The target is a putative Fe-Mo cluster-binding NifX family protein from Desulfallaceae.

Target sequence: MKIALPHEYGYINQHFGRSKEFIIVELDEGQIANKRIVSAEQLQHNHEGLAGLLKGEQVDTVIVGGIGARALEPLKANGMQVVTGVSGKIDEVVIKFARGQLPTGSEACCSHHHGEHGHGCSH

Starting binder, a nanobody, numbered sequentially along the chain: QVQLVESGGGLVQPGGSLRLSCAASRSISSNNAAGWYRQAPGKERESVASHTPNGLELYADSVKGRFTISRDNAKNTVYLQMNSLKPEDTAVYYCTTYNPSTRRPSWGQGTQVTVSS

In silico complex, binder last:
């Protein structure tokens, strides 16, 4: 299983679409088998490009802080699960996810259906 | 507030090694992240290596197995050991630290690394 986290200086970047890099973590039997940095430097605000990058890395689950509807849709369309509302240090979040201690459902503004404006939410 | 000064860059032949040092002007908390970025002419600045607050070491695929980040908090210094250097590693290398309490990164002015025969 591969997970992706938008990365900023050892922490989850709270703005998925603005993230300049992602950490790709490969989990095997709930253990970290591999981890690496992948650049997204030329893809800010390119929601389909970001989804294409992560699909190309064969990511199964994306763990984010905040994400708008226009960024979320391409991820789901490419078959990725999205966990939202997560903050903190990368290593602590990965451990919680591997232990099943993160919610699997989305609680982002997209899941609230509150913004009927066709915009993504901002955090 | 923290000033960072990189050193150890220079001209080296392919296959050679360099050790970059990044001296901080004041104590860096163990809770601060540290990292190295590089920028080649005409390219975007890219992450090379990161040392997270909890000690996780992260590397770009292009340098994994060749570069090692380390830090010595007693000396307020971050290092990048660069082995098996390639012409593609030619860039200005920047040290950075990140204070999560202020949410402010600090950057050095950079040190040039040139790998050429």

No laboratory measurements stand behind what follows: the structures and the binding outcomes alike are computational predictions.

The first round took the starting design as the parent sequence and made the substitution E57Y, in CDR2. It scored far below the parent, which was kept. Glu57 of the binder had sat only at the edge of contact with the target's Lys35, a strand residue. With Tyr57 the model could not place the complex reliably, so there are no new contacts to read. One plausible factor is charge: glutamate is opposite in charge to lysine, and tyrosine is neutral.

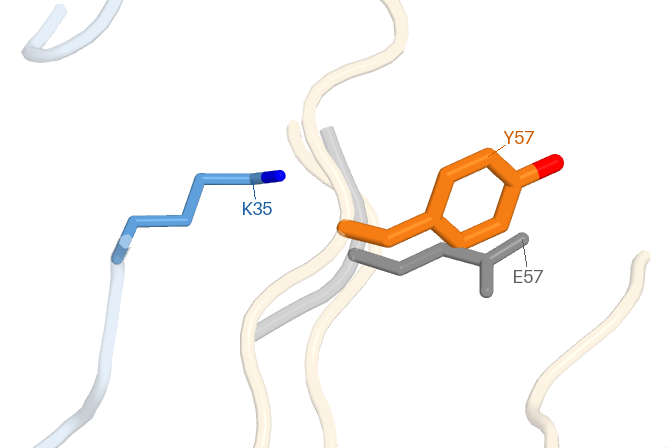
Close-up of E57Y, with the old side chain gray, the new one orange and the target's Lys35 blue. The close-ups each come from a single predicted structure, whose polar contacts are dashed; some don't hold up in repeat predictions, and the text doesn't count them.

The second round tested P53V, also in CDR2. The predicted effect was strongly negative, and the parent sequence stayed unchanged. Pro53 had rested against Tyr11 and Lys89, two loop residues of the target. No trustworthy arrangement came back for Val53. Both side chains are nonpolar, so loss of greasy character cannot be the reason; proline's rigid ring may matter here, though the contacts do not settle it.

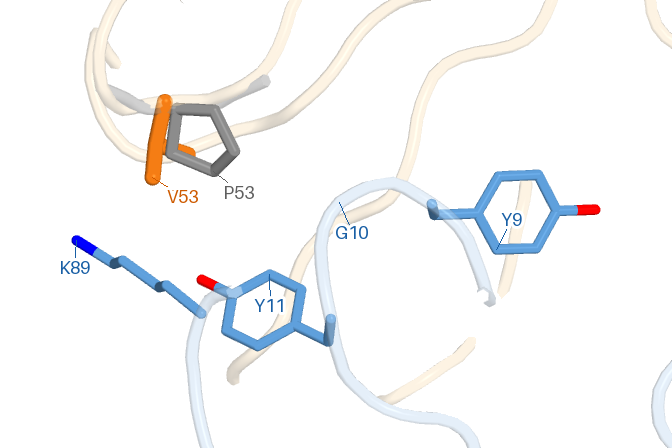
Close-up of P53V, the variant laid onto the earlier design's pose, with the target's Tyr9, Gly10, Tyr11 and Lys89.

Next came L58Q, at the end of CDR2. This variant ranked far lower than the parent sequence, which was retained. Leu58 had been in contact with Ile23, Lys35 and Ile37, all on strands of the target. The predicted pose with Gln58 was too uncertain to interpret. The likely problem is polarity: glutamine puts a polar amide where leucine had offered a nonpolar side chain to two isoleucines.

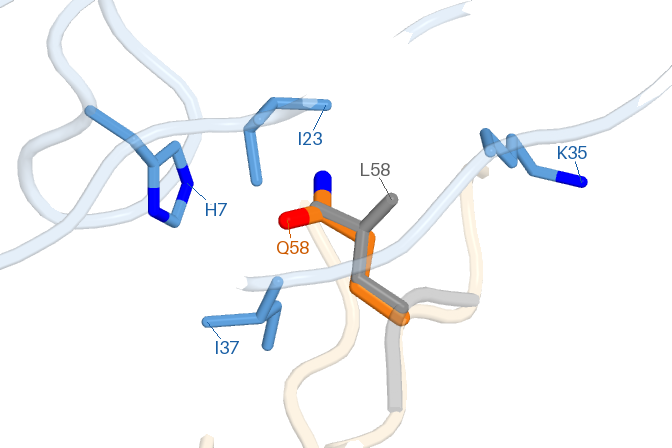
Close-up of L58Q, the variant laid onto the earlier design's pose, with the target's His7, Ile23, Lys35 and Ile37.

The fourth round moved one residue along, to Y59G. It scored below the parent, a plain loss rather than a large one, and the parent sequence was kept. Tyr59 had paired with the target's Ile37 through a hydrogen bond between the two backbones. Glycine has a backbone too, so it could in principle make the same bond, but the model gave no dependable pose to show whether it did. The loss of a large aromatic side chain may have contributed.

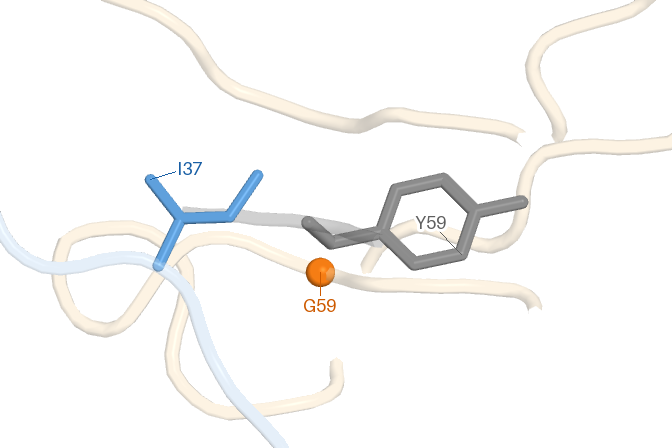
Close-up of Y59G, with the target's Ile37.

In the fifth round the substitution was P105S, in CDR3. It ranked far below the parent sequence, so nothing was carried forward. Pro105 had lain against Tyr9, in a loop of the target. Ser105 left the model without a settled complex. Serine is smaller and more polar than proline, and so probably a poorer partner for the tyrosine ring.

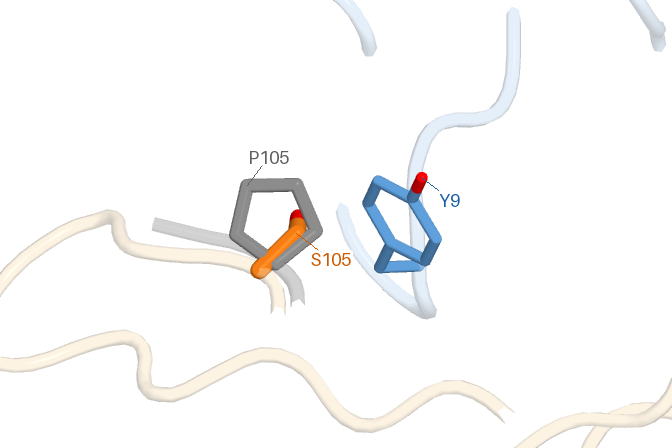
Close-up of P105S, the variant laid onto the earlier design's pose, with the target's Tyr9.

The sixth round returned to CDR2 with S50D. The predicted effect was negative, and large; the parent sequence remained the starting design. Ser50 had only grazed His7 and Ile37 on the target's strands. The placement predicted for Asp50 could not be relied on. A plausible reason is that aspartate brought a negative charge, and extra size, to a spot beside nonpolar Ile37.

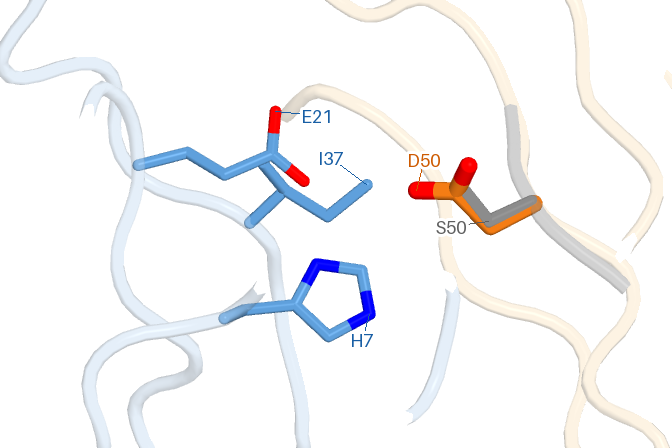
Close-up of S50D, the variant laid onto the earlier design's pose, with the target's His7, Glu21 and Ile37.

Round seven made the substitution N54G, in CDR2. It scored far above the parent and became the new parent sequence. Asn54 had hydrogen-bonded to the target's Lys89, Asp91 and Glu92, and had also lain against Asp91. Gly54 kept just one of those links, a hydrogen bond from its backbone to Asp91. Around it, however, the binder's Asn31 now bonded to Lys89, Thr52 bonded to Asp91, and Pro53 reached Gly10. Glycine's small size may have let the neighbouring residues settle closer, at the price of the asparagine's own bonds.

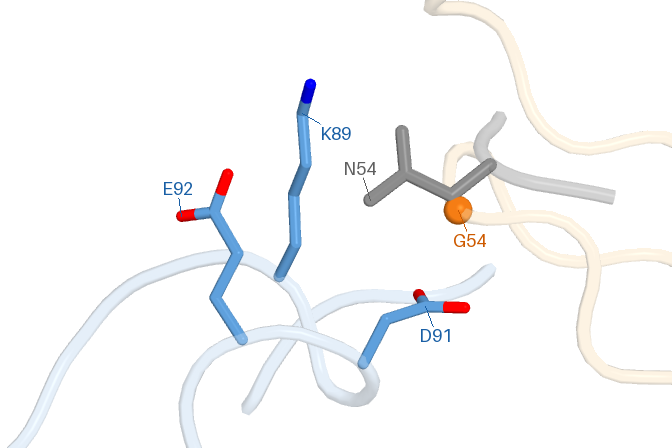
Close-up of N54G, with the target's Lys89, Asp91 and Glu92.

With Gly54 in place, the eighth round tried L58F. This ranked lower than the parent sequence, by a plain margin, and was not carried forward. Phe58 actually touched more of the target than Leu58 had: it kept Ile23, Lys35 and Ile37 and added Val25, Arg36 and Ile90, while the binder's Leu56 picked up Ile32. More contact did not bring a better prediction. Perhaps the bulkier aromatic ring was simply too large for a site that leucine already filled.

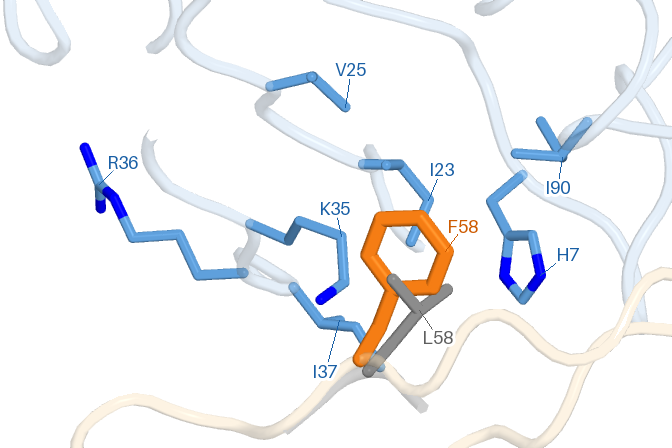
Close-up of L58F, with the target's His7, Ile23, Val25, Lys35, Arg36, Ile37 and Ile90.

The ninth round went back to position 53 with P53D. It fell far below the parent, and the parent sequence stood. Pro53 now touched Gly10, Tyr11 and Lys89. On paper, aspartate's negative charge might have suited Lys89, yet no confident complex emerged in which to look for that pairing. Asp53 would also have faced Tyr11 with a charge in place of a nonpolar ring, which is one possible reason for the drop.

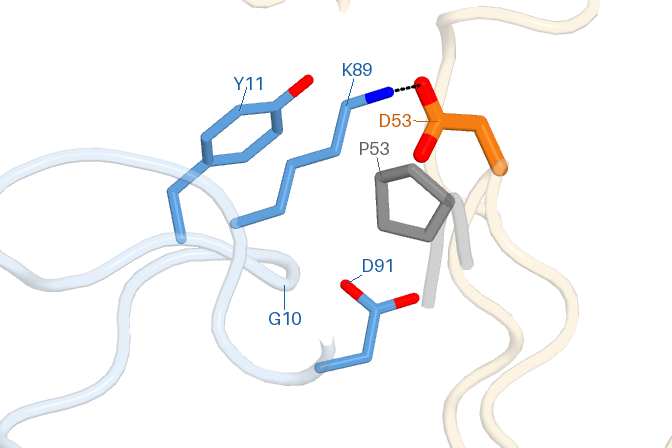
Close-up of P53D, with the target's Gly10, Tyr11, Lys89 and Asp91.

Round ten carried the substitution L56M, in CDR2. It ranked above the parent, a plain gain, and was carried forward alongside Gly54. The direct contacts hardly explain this. Met56 did what Leu56 had done: it lay against Lys35 and the helix residue Asp91, and its backbone hydrogen-bonded to Asp91. The neighbouring Gly55 even lost a backbone hydrogen bond to Asp91. Methionine is nonpolar like leucine but longer and more flexible, which may have helped it fit.

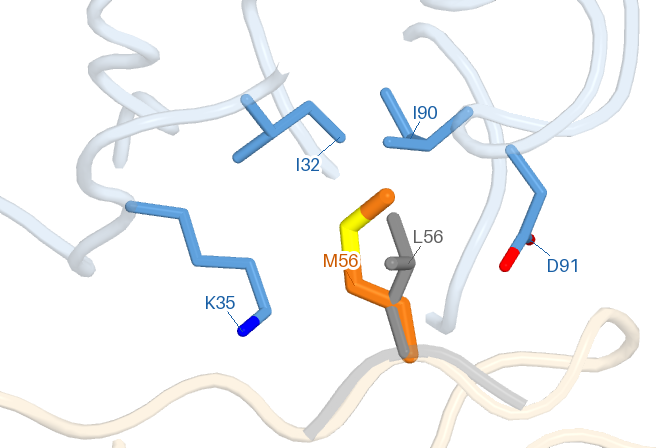
Close-up of L56M, with the target's Ile32, Lys35, Ile90 and Asp91.

The eleventh round moved to CDR1, with A33V. The predicted effect was strongly negative, and the parent sequence was unchanged. Ala33 had come only lightly near Tyr9 and Gly10. Val33 made firmer contact with Tyr9, but elsewhere Pro53 let go of Gly10, and Gly54 lost its backbone hydrogen bond to Asp91. The gain at one residue seems to have come with a disturbance in CDR2, possibly because valine is bulkier than alanine.

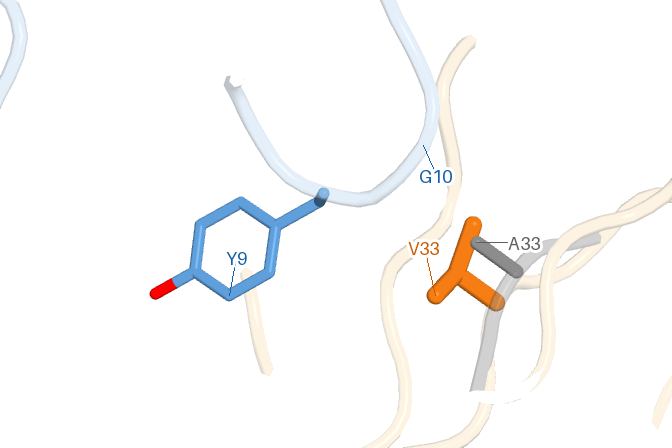
Close-up of A33V, with the target's Tyr9 and Gly10.

In round twelve, P100E altered CDR3. It scored level with the parent, so the parent sequence was kept. Pro100 had rested against Tyr11. Glu100 held that contact, added a hydrogen bond to Tyr11, and formed a salt bridge with Lys89, its opposite in charge. The new interactions make chemical sense, yet they bought no predicted improvement. One possible reason is that an exposed charge has to give up some of its water to form such a pair.

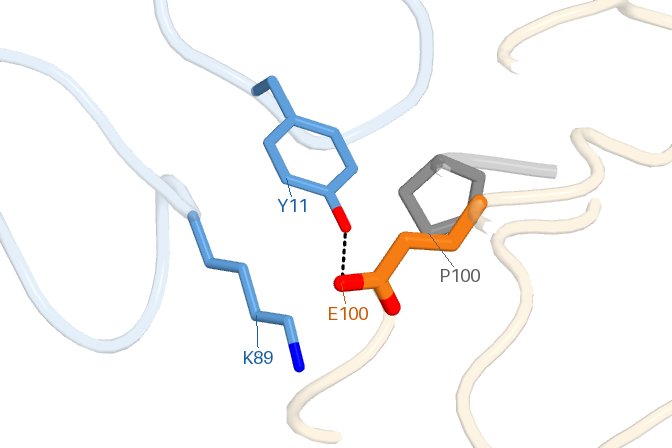
Close-up of P100E, with the target's Tyr11 and Lys89.

Position 54 came up again in round thirteen, this time as G54Y. The variant ranked lower than the parent sequence, a plain loss, and was dropped. Tyr54 kept the backbone hydrogen bond to Asp91, and its side chain touched Asp91 and both touched and hydrogen-bonded to Lys89. So the contact list grew while the prediction worsened. Size is the simplest suspect, since tyrosine is far larger than glycine.

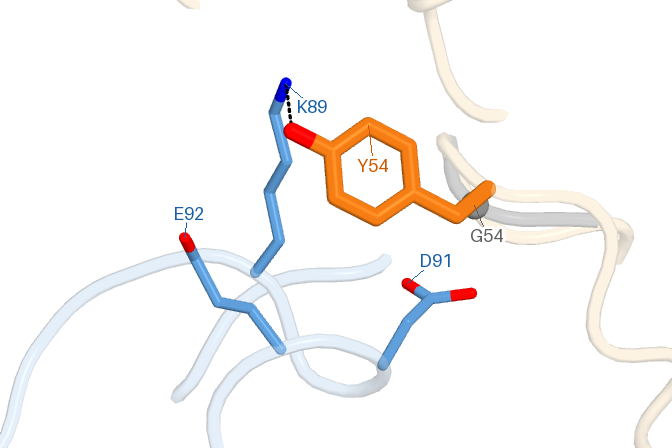
Close-up of G54Y, with the target's Lys89, Asp91 and Glu92.

Round fourteen tested M56Y. It scored below the parent, again by a plain margin, and Met56 stayed in the parent sequence. Tyr56 kept Lys35, Asp91 and the backbone hydrogen bond to Asp91, and it spread onto Ile32, Ile90 and Val94. Those extra neighbours are nonpolar, and a tyrosine carries a polar hydroxyl on a rigid ring. That may suit them less well than methionine's flexible chain, although the contacts alone would not have predicted the loss.

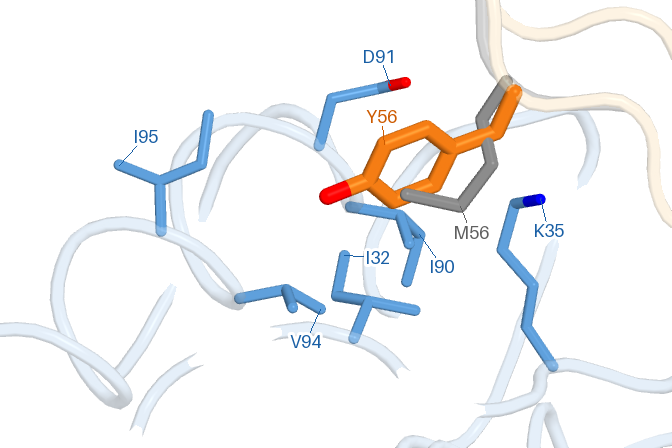
Close-up of M56Y, with the target's Ile32, Lys35, Ile90, Asp91, Val94 and Ile95.

The fifteenth round put proline at position 54, as G54P. It ranked far below the parent sequence, which was kept. Gly54 had offered its backbone to Asp91 in a hydrogen bond. For Pro54 the model returned no pose firm enough to say what became of that bond. Proline is both larger and stiffer than glycine, and either property could be at fault.

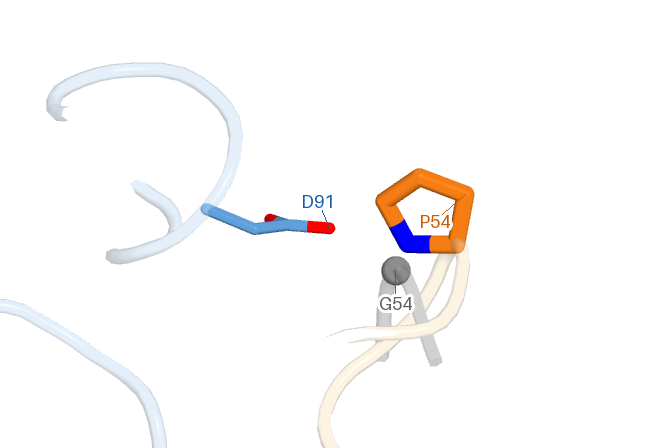
Close-up of G54P, with the target's Asp91.

In round sixteen the substitution was N31R, in CDR1. The predicted effect was close to zero, and the parent sequence went on unaltered. By this stage Asn31 was only brushing Lys89. Arg31 made no lasting contact with the target at all. Arginine and lysine are both positively charged, so mutual repulsion could explain why it stayed away, and a residue contributing so little could be changed at little cost.

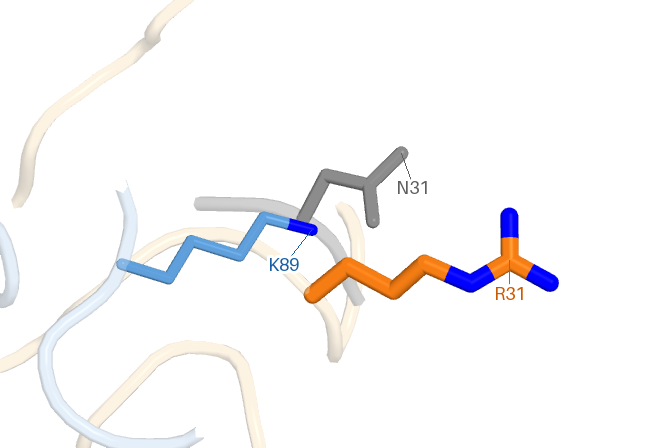
Close-up of N31R, with the target's Lys89.

Round seventeen made a small change in CDR2, T52S. It ranked about even with the parent, and Thr52 was retained. The hydrogen bond to Asp91 survived, Ser52 also touched Ile90, and Gly55 regained a backbone hydrogen bond to Asp91. Serine and threonine both carry a hydroxyl, which fits the unchanged bond and the nearly unchanged prediction.

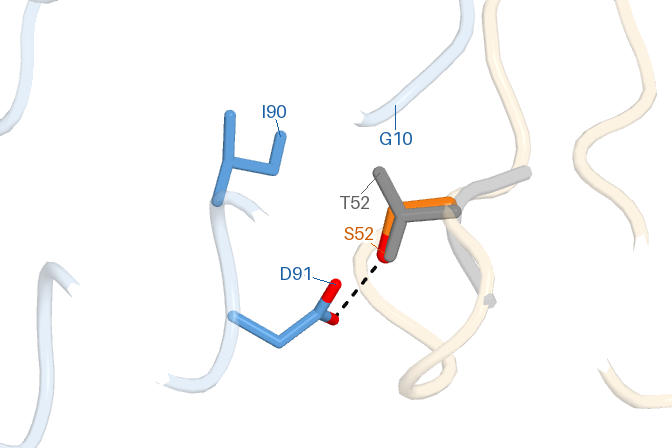
Close-up of T52S, with the target's Gly10, Ile90 and Asp91.

Round eighteen tried P53Y. It scored far below the parent sequence, and Pro53 was kept. Tyr53 held on to Lys89 but gave up Gly10 and Tyr11. Elsewhere the binder's Tyr37, a framework residue, gained a hydrogen bond to the target's Glu21, which did not make up the difference. Tyrosine's bulk may be what cost the binder its hold on the Gly10 and Tyr11 loop.

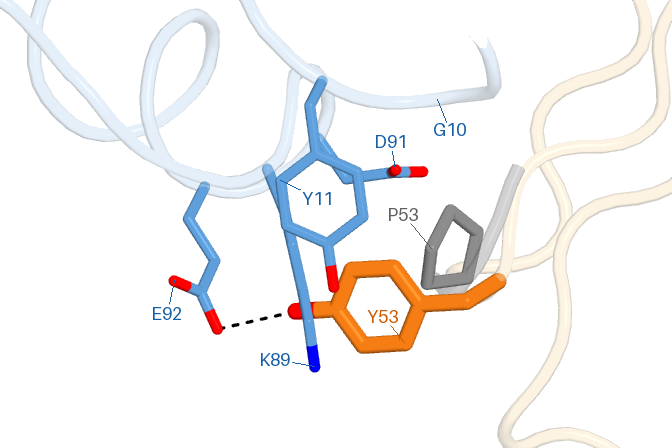
Close-up of P53Y, with the target's Gly10, Tyr11, Lys89, Asp91 and Glu92.

Round nineteen returned to CDR1 with A33Y. It ranked above the parent, a plain gain, and became the new parent sequence. Where Ala33 had barely reached the target, Tyr33 lay firmly against Tyr9 and Gly10. Tyr37 also gained a hydrogen bond to Glu21, while Pro53 lost its contact with Tyr11. An aromatic side chain is a natural partner for Tyr9, and that may be what valine could not supply.

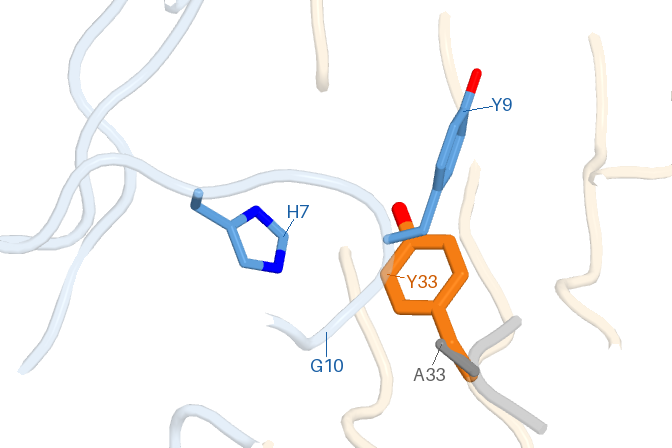
Close-up of A33Y, with the target's His7, Tyr9 and Gly10.

That parent sequence was the overall best. It carried A33Y, N54G and L56M, and was predicted to bind far better than the starting design, with most of the gain arriving at N54G.

Final design: QVQLVESGGGLVQPGGSLRLSCAASRSISSNNYAGWYRQAPGKERESVASHTPGGMELYADSVKGRFTISRDNAKNTVYLQMNSLKPEDTAVYYCTTYNPSTRRPSWGQGTQVTVSS

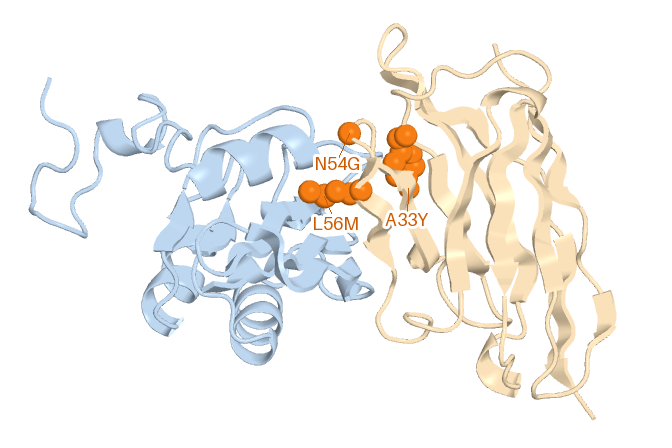
The whole final complex, with the target pale blue, the binder pale orange and the side chains that differ from the start shown as orange spheres.

So what does this target want from a binder, as far as the predictions go?

Against the loop at Tyr9, Gly10 and Tyr11, they favor an aromatic residue at binder position 33. Tyrosine gained there, while valine lost heavily despite touching Tyr9, so added bulk alone is not the lesson. Proline is favored at 53, where valine, aspartate and tyrosine all fell far behind, and at 105, where serine did.

Beside Asp91, the predictions favor glycine at 54. Asparagine, tyrosine and proline all ranked lower, even when the larger side chains made more contacts. At 56 they favor a flexible, nonpolar side chain: methionine edged out leucine and clearly beat tyrosine. A hydroxyl at 52 is enough, from either threonine or serine.

Against the strand residues Ile23, Lys35 and Ile37, leucine is favored at 58, since glutamine was much worse and phenylalanine worse. Tyrosine at 59, glutamate at 57 and serine at 50 are also best kept, though each rests on a single substitution whose pose was uncertain.

Two cautions apply. Extra contacts are not a reliable guide: L58F, G54Y and M56Y all added some and ranked lower. Nor is charge pairing with Lys89 a sure route to improvement, since P100E formed the salt bridge and gained nothing. Positions 31 and 100 appear tolerant, at least to the one change tried at each.

Finally, some modelled contacts were never tested by substitution. In the final design Asp61 formed a salt bridge with Arg36, Lys64 hydrogen-bonded to Asn34 and to the backbone of Lys35, and Tyr98 lay against Tyr9 and Tyr11. Keeping them is sensible, but their importance remains an assumption. Glu44, close to the target's Glu41 and alike in charge, was also left untested, and would be a reasonable place to look next.